The starting design is a 121-residue nanobody that sits against a helix and the neighbouring strand of ribosomal protein L7Ae from Bacillales, using framework residues as well as its three CDR loops. Every structure and outcome described here comes from computation, so each is plausible but untested by experiment.

Target sequence: MSNEKARSLNQDSYVIGLKQTTKALMKHNVQMVIIAQDVNIHILSKVLSLAFETGVPIDFRPTRQELGSHYGIEVNATVVALLK

Starting nanobody: QVQLVESGGGLVQAGGSLRLSCAASGRTSSIRYMGWFRQAPGKEREFVAVVRWSDGSTDYAHSVKGRFTISRDNAKNTVYLQMNSLKPEDTAVYYCAVLYRIRSSVYGPYWGQGTQVTVSS

This is the structural model for those sequences.
């Protein structure tokens, strides 16, 4: 039941982190990218470049801690890609 | 909300320069980032440059590094894009974007109306 509240982020599948998000974006397998606003600016710019180049929408969370907690991850998360 | 007013686009010969401006008004205290994107005919909108409002750190798309400079004036809530050494492939509608946080949720990017930049060979 608690997992139902995270459903707005697509419960079927997702990948975590820049490397996995980049791979998924290049395969055109991404529905949406969610990025933490407190990430290193160069990470943000890479994600912005790739997501918009592939036509994938971007959403934001305030911090890496909040993004990690939202997906039940014990460590901070910089970016999550929701898969198709 | 935040309102964005863009200016500075136009027609310029290859090798020339233009400076774009984007002034933000309204709920500007929530701004985290501002940036520039562009869209050429028949292509998806692409990232150009971003600045973090809190510390002024910047980054750029690879295709414009060394030629374009993003800067900000915090007092005027304005972001600029200095475009030097322009090439025909820089021809696009340039959009200002703002990202900000609202307490219960995160919103953005919000877009300006766009300003046309045309670089003739």
């Amino acid at each position: 039941m608690s997992n139902e509240k995270a459903r707005s982020l697509n419960q079927d599948s997702y990948v975590i982190g820049l490397k996995q998000t980049t791979k998924a974006l290049m395969k055109h397998n991404v529905q949406m990218v969610i990025i933490a606003q407190d990430v290193n600016i160069h990470i943000l710019s890479k994600v912005l470049s790739l997501a918009f180049e592939t036509g994938v929408p971007i959403d934001f969370r305030p911090t890496r801690q909040e993004l990690g907690s939202h997906y039940g991850i014990e460590v901070n998360a910089t970016v999550v890609a929701l898969l198709k | 909300q935040v309102q964005l007013v863009e200016s500075g686009g136009g027609l310029v010969q290859a090798g020339g320069s233009l400076r774009l401006s984007c002034a933000a008004s309204g709920r500007t205290s929530s701004i985290r980032y501002m940036g520039w994107f562009r869209q050429a005919p028949g292509k998806e909108r692409e990232f150009v440059a971003v600045v973090r409002w809190s510390d002024g750190s910047t980054d750029y798309a690879h295709s414009v590094k060394g030629r374009f400079t993003i800067s900000r004036d915090n007092a005027k809530n304005t972001v600029y894009l200095q475009m030097n050494s322009l090439k025909p492939e820089d021809t696009a509608v340039y959009y200002c974007a703002v990202l900000y946080r609202i307490r219960s949720s995160v919103y953005g990017p919000y877009w300006g109306q766009g300003t046309q930049v045309t670089v003739s060979s």

Residues are numbered sequentially along each chain, without an antibody numbering scheme. In CDR1, the binder's R32 and Y33 hydrogen-bond to target Q37. In CDR2, R52 bonds to the backbone of target V39, while V50, S57 and D59 gather around target I41, with D59 also bonding to H42 and S45. Framework F47 lies along the same helix, and the binder's F37, P109 and W111 surround target F52. From CDR3, L99 and V106 reach target F60 on the strand. Mutations are always in the binder, and each variant is compared with the incumbent, the best design so far.

With Y33V, in CDR1, predicted binding is reduced. The tyrosine hydrogen-bonds to the backbone of target Q37 and rests against I41 and L44, whereas the valine variant cannot be placed on the target with confidence. Valine is hydrophobic but short and has no hydroxyl, so it probably cannot span the same surface.

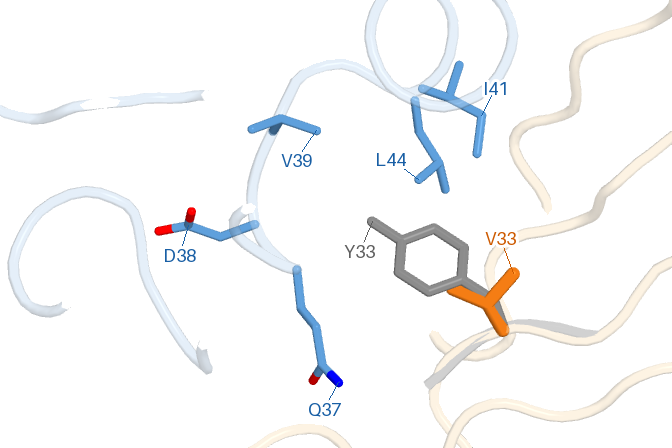
Y33V laid onto the earlier pose near target Q37, I41 and L44, with the old side chain gray, the new one orange and target residues blue. The close-ups each come from a single predicted structure, whose polar contacts are dashed; the description keeps to bonds found in a majority of the models.

T58S, in CDR2, improves the modelled interface. Both threonine and serine only graze target I41 and H42, but the pose shifts: binder F37 gains target E53 and binder R101 gains F60, while binder F47 leaves S45. Removing a methyl group may let the nanobody settle differently. This variant becomes the incumbent.

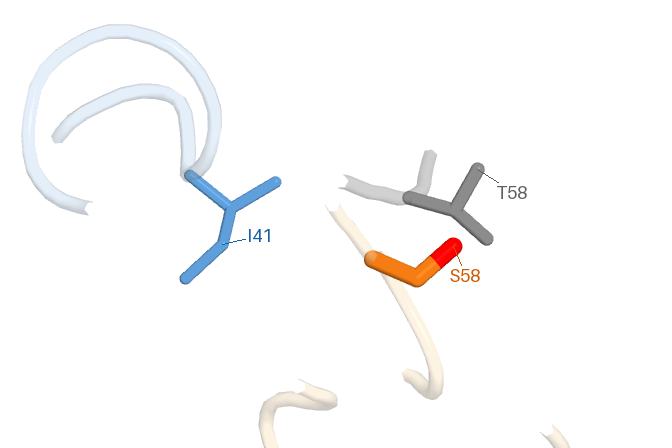
T58S beside target I41.

Predicted affinity rises with M34V. Neither side chain at this CDR1 position touches the target consistently, and binder L99 even loses its contact with target F60, so the contacts do not explain the gain. Position 34 usually faces a nanobody's core, making an indirect effect on the loop conceivable. The incumbent now carries T58S/M34V.

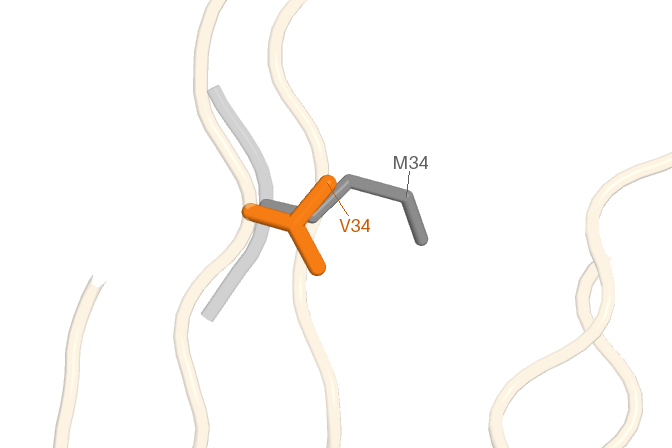
M34V, with no target residue close enough to be drawn.

The R52E variant is expected to be a much weaker binder. In the incumbent, this CDR2 arginine hydrogen-bonds to the backbone of target Q37 and V39; glutamate merely brushes I41. The pose shifts, and the binder's R32 and Y33 both leave target F60. Arginine can donate hydrogen bonds to backbone carbonyls and glutamate cannot, which probably costs the loop an anchor.

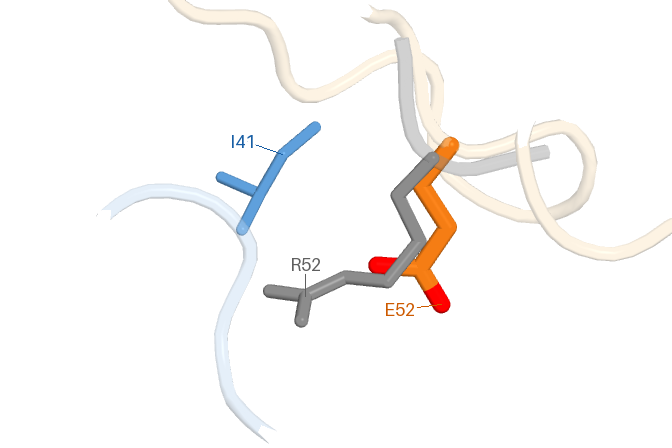
R52E near target I41, with the old binder laid onto the new pose.

L99E, in CDR3, makes predicted affinity fall sharply. Leucine lies against target F52 and I58, but glutamate finds no lasting partner, and binder V106 also loses contact with target D59. A carboxylate is costly to strip of water and is likely a poor match for this nonpolar patch.

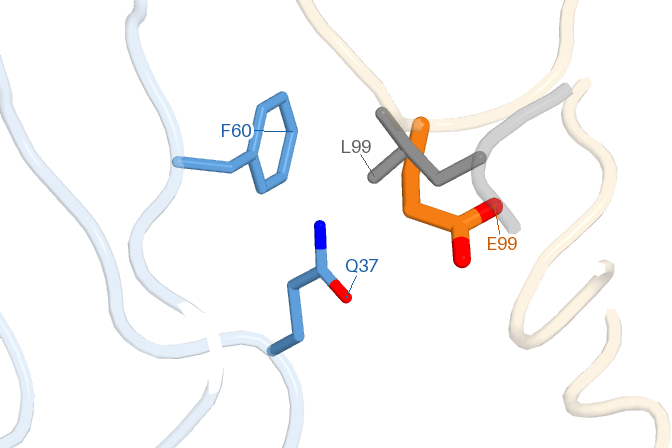
L99E near target Q37 and F60, with the old binder laid onto the new pose.

At the base of CDR3, A97R weakens predicted binding. Alanine touches target F52. Arginine keeps that contact and adds a hydrogen bond to the F52 backbone, while binder R52 picks up target I41. The extra contacts bring no net benefit, perhaps because a long, charged side chain is hard to accommodate here.

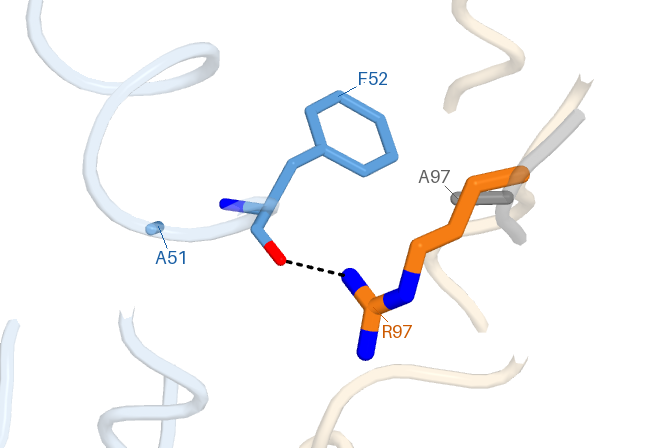
A97R beside target A51 and F52.

The modelled interface deteriorates with A97S too. Serine touches target F52 just as alanine does, so the contacts offer no explanation. Since serine is small, bulk cannot be the whole story at this position; a polar group may be unwelcome beside the aromatic ring.

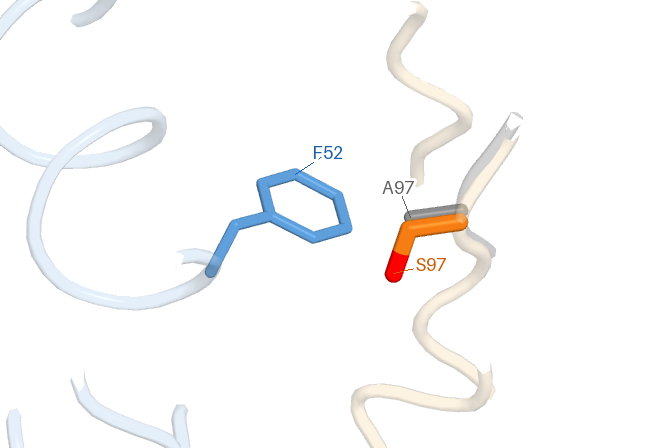
A97S beside target F52.

Y33D greatly reduces predicted binding. In the incumbent's pose, the tyrosine lies across target I41, L48 and F60, linking helix and strand, whereas aspartate reaches only L44. The nanobody shifts, with its R32 trading target F60 for the Q37 backbone and its F37 leaving S49 and E53. A short, charged residue apparently cannot replace the ring on this hydrophobic surface.

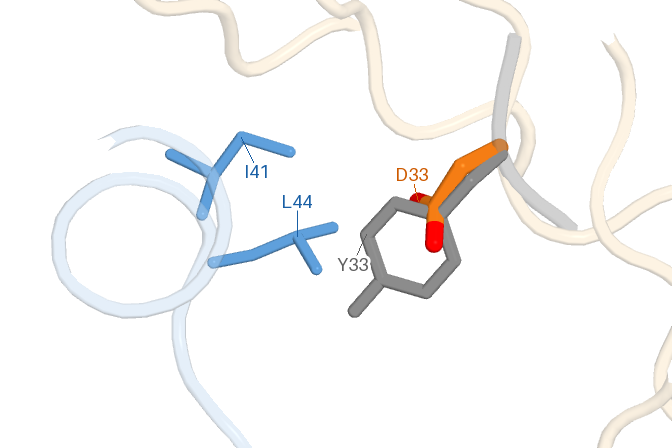
Y33D near target I41 and L44, with the old binder laid onto the new pose.

R101V, in CDR3, gives an expected weaker binder. The arginine forms a salt bridge with target D59, although it also lies near the like charge of target R61. Valine gives up both interactions and touches F60 instead, which suggests that the salt bridge is worth more than the repulsion costs.

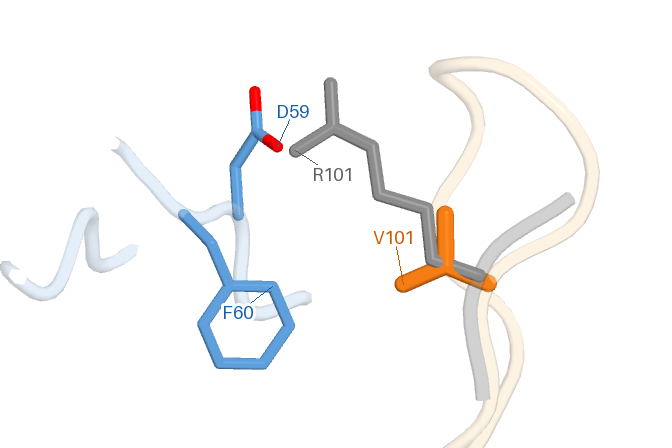
R101V beside target D59 and F60.

Predicted binding is far weaker with D59E, in the binder's CDR2. Aspartate hydrogen-bonds to target H42 and S45 and sits against I41. Glutamate keeps the bond to H42 but loses the bond to S45 and the contact with I41, which binder R52 now touches. The charge is the same, so the extra methylene probably puts the carboxylate out of register with the helix.

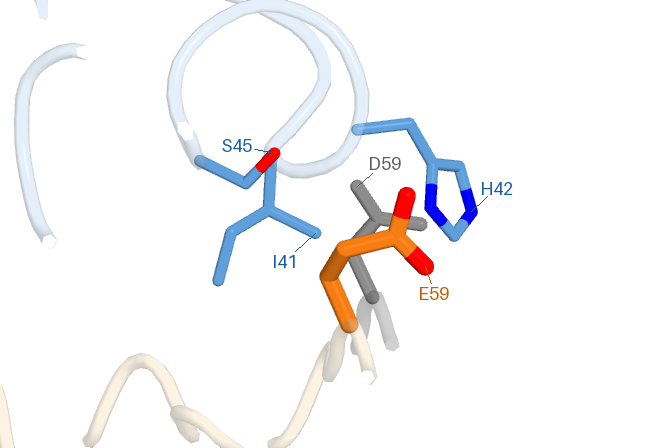
Binder mutation D59E beside target I41, H42 and S45.

R101Y lowers predicted affinity. Tyrosine rests against target D59 and F60 but cannot reproduce the arginine's salt bridge to that aspartate. As with valine, added surface contact seems not to repay the loss of the charge pair.

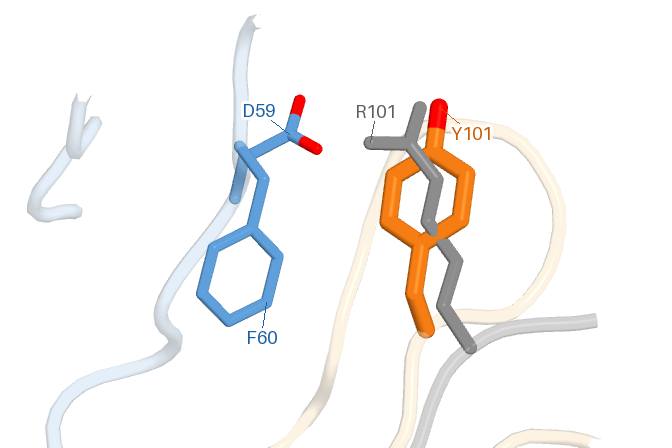
R101Y beside target D59 and F60.

With A97T, the modelled interface deteriorates. Threonine retains alanine's contact with target F52, and again the contacts do not show why it fares worse. Arginine, serine and threonine are all larger and more polar than alanine, so a snug, nonpolar site is a reasonable inference.

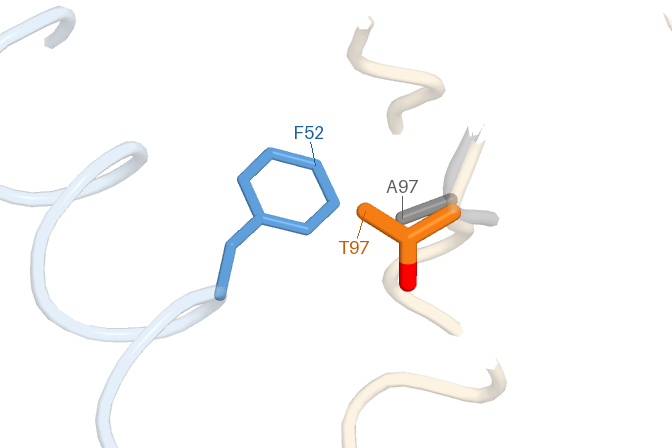
A97T beside target F52.

Y33Q is expected to bind much more weakly. Where tyrosine covers target I41, L48 and F60, the glutamine variant yields no reliable placement. Glutamine is uncharged and fairly long, but its flexible, polar side chain presumably cannot stand in for a broad aromatic face.

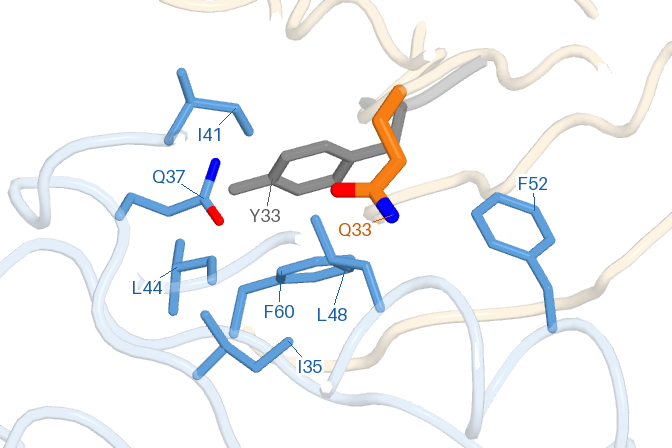
Y33Q laid onto the earlier pose among target residues including I41, L48 and F60.

The binder mutation D59L causes a large fall in predicted affinity. Leucine still touches target I41, H42 and S45, but the hydrogen bonds to H42 and S45 disappear. Binder V50 also loses target I41 as binder R52 gains it. Together with the glutamate variant, this suggests that the site needs hydrogen-bond acceptors at the right distance.

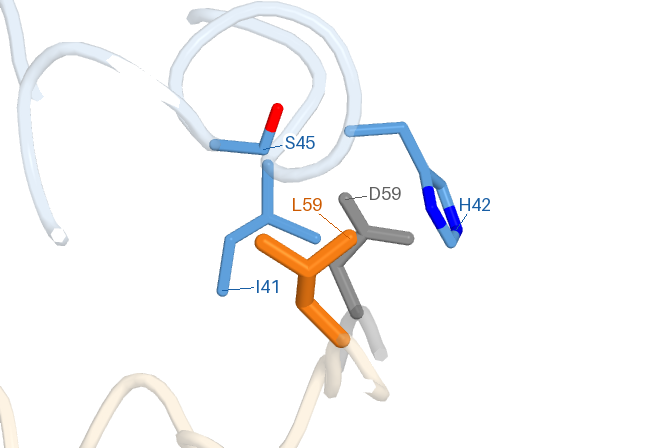
Binder mutation D59L beside target I41, H42 and S45.

For Y33S, predicted binding is greatly reduced. The tyrosine's contacts with target I41, L48 and F60 give way to a complex that cannot be modelled confidently. Serine keeps a hydroxyl but has neither the ring nor its reach, the same shortcoming that plausibly affects valine, aspartate and glutamine.

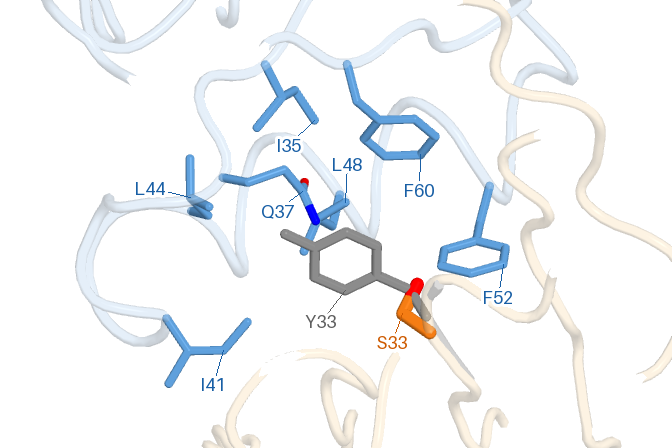
Y33S laid onto the earlier pose among target residues including I41, L48 and F60.

The modelled interface deteriorates markedly with R32F, in CDR1. Arginine lies against target F60, but phenylalanine moves to Q37 instead of pairing with that ring. The pose shifts, pulling binder Y33 off target L48 and F60 and binder F37 off S49. The long, flexible arginine may help hold CDR1 in register in a way that a rigid ring cannot.

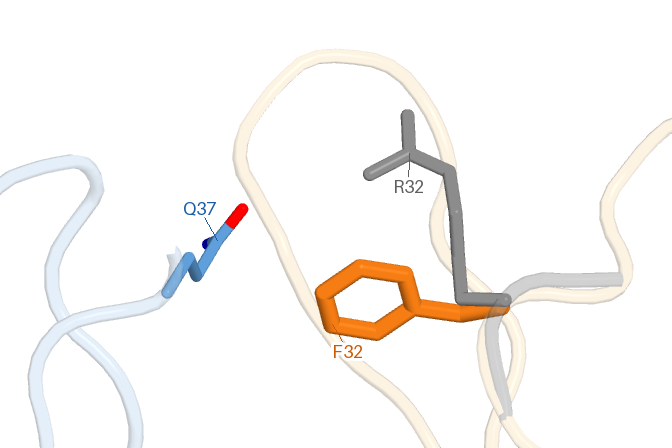
R32F near target Q37, with the old binder laid onto the new pose.

S58F reduces predicted binding. Phenylalanine, like serine, only skims target I41 and H42, so the contacts leave the result unexplained. Serine has now outperformed both threonine and phenylalanine, hinting that this CDR2 position prefers a small side chain.

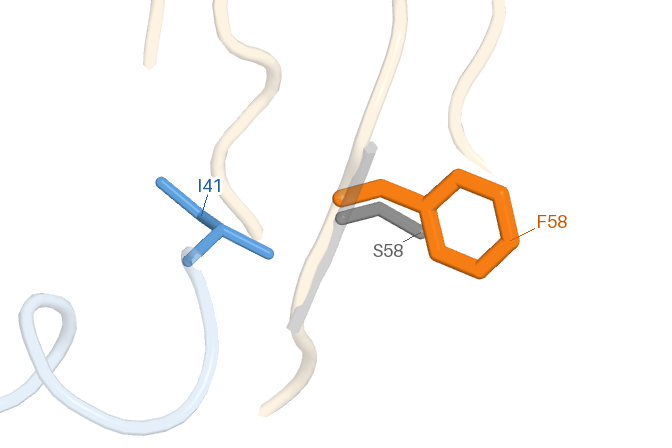
S58F beside target I41.

Predicted affinity falls with R101E. Reversing the charge removes the salt bridge to target D59, and the glutamate makes only glancing contact with F60, although binder R52 gains target I41. It forms no salt bridge with target R61 in exchange. Loss of the pairing with target D59 is common to every replacement tried here and is the likeliest cause.

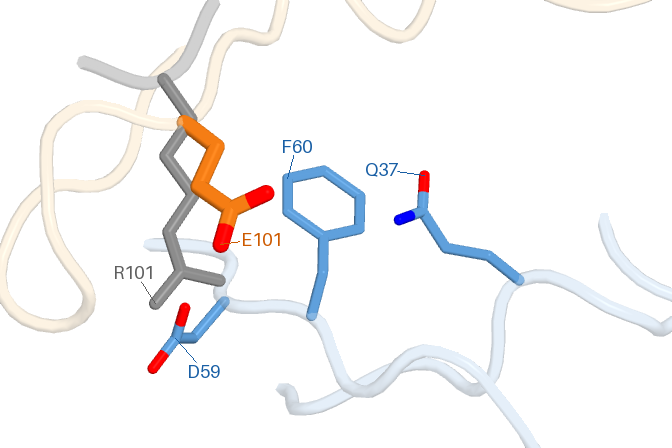
R101E near target Q37, D59 and F60.

With G108S, in CDR3, predicted binding is improved. Glycine has no persistent target contact, while serine lightly touches target G55 and P57. Elsewhere, the binder's R32 gains target Q37, R52 gains I41 and L99 regains F60, though the binder's S57 and D59 let go of I41. Serine restricts the backbone more than glycine and may steady CDR3. The mutation is kept.

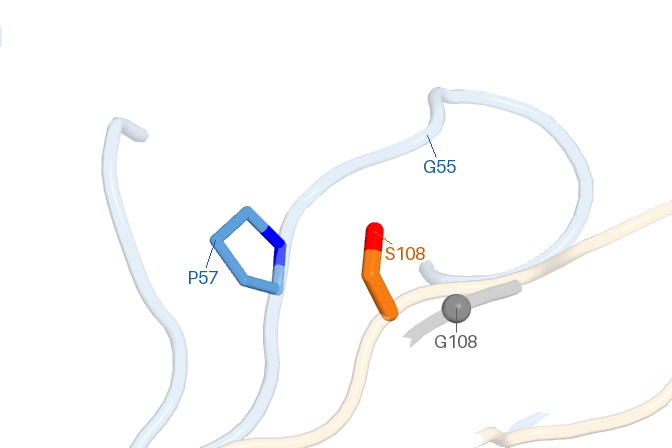
G108S beside target G55 and P57.

The best design overall is therefore M34V/T58S/G108S. It is expected to be a much stronger binder than the starting nanobody, and its interface is modelled with confidence.

Final nanobody: QVQLVESGGGLVQAGGSLRLSCAASGRTSSIRYVGWFRQAPGKEREFVAVVRWSDGSSDYAHSVKGRFTISRDNAKNTVYLQMNSLKPEDTAVYYCAVLYRIRSSVYSPYWGQGTQVTVSS

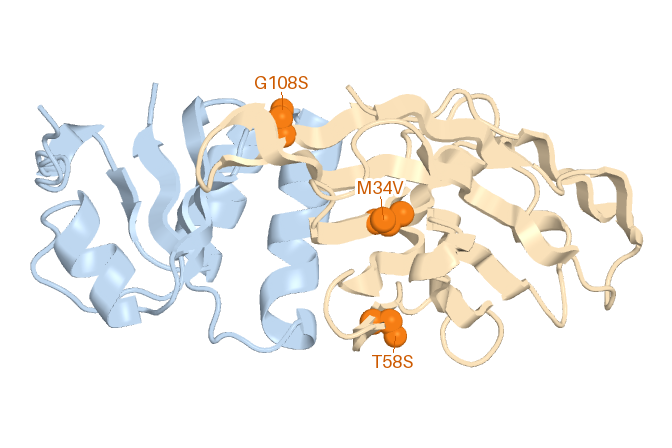
The whole final complex, with the target pale blue, the binder pale orange and the side chains that differ from the start shown as orange spheres.

Against this target, the predictions favor a binder that covers the hydrophobic surface between helix and strand. That means tyrosine at binder position 33 across target I41, L48 and F60, leucine at 99 against F52, I58 and F60, and a small, nonpolar alanine at 97 beside F52. In the final model, the binder's F37, P109 and W111 also enclose target F52, its R45 forms a salt bridge with E53, and its S105 and Y107 make backbone hydrogen bonds to the strand, although none of these positions was varied.

Around that core, the predictions favor well-matched polar side chains: aspartate at binder position 59 for target H42 and S45, arginine at 52 for the V39 backbone, and arginine at 32 for Q37 and F60. Arginine is also preferred at 101, although its salt bridge to target D59 is not among the final model's contacts. The changes to avoid are removing the ring at 33, placing acids at 52 or 99, lengthening the aspartate or making it nonpolar, and adding bulk or polarity at 97. The predicted gains come from modest changes at positions with little or no direct contact, namely valine at 34 and serine at 58 and 108, which leave these anchoring side chains in place.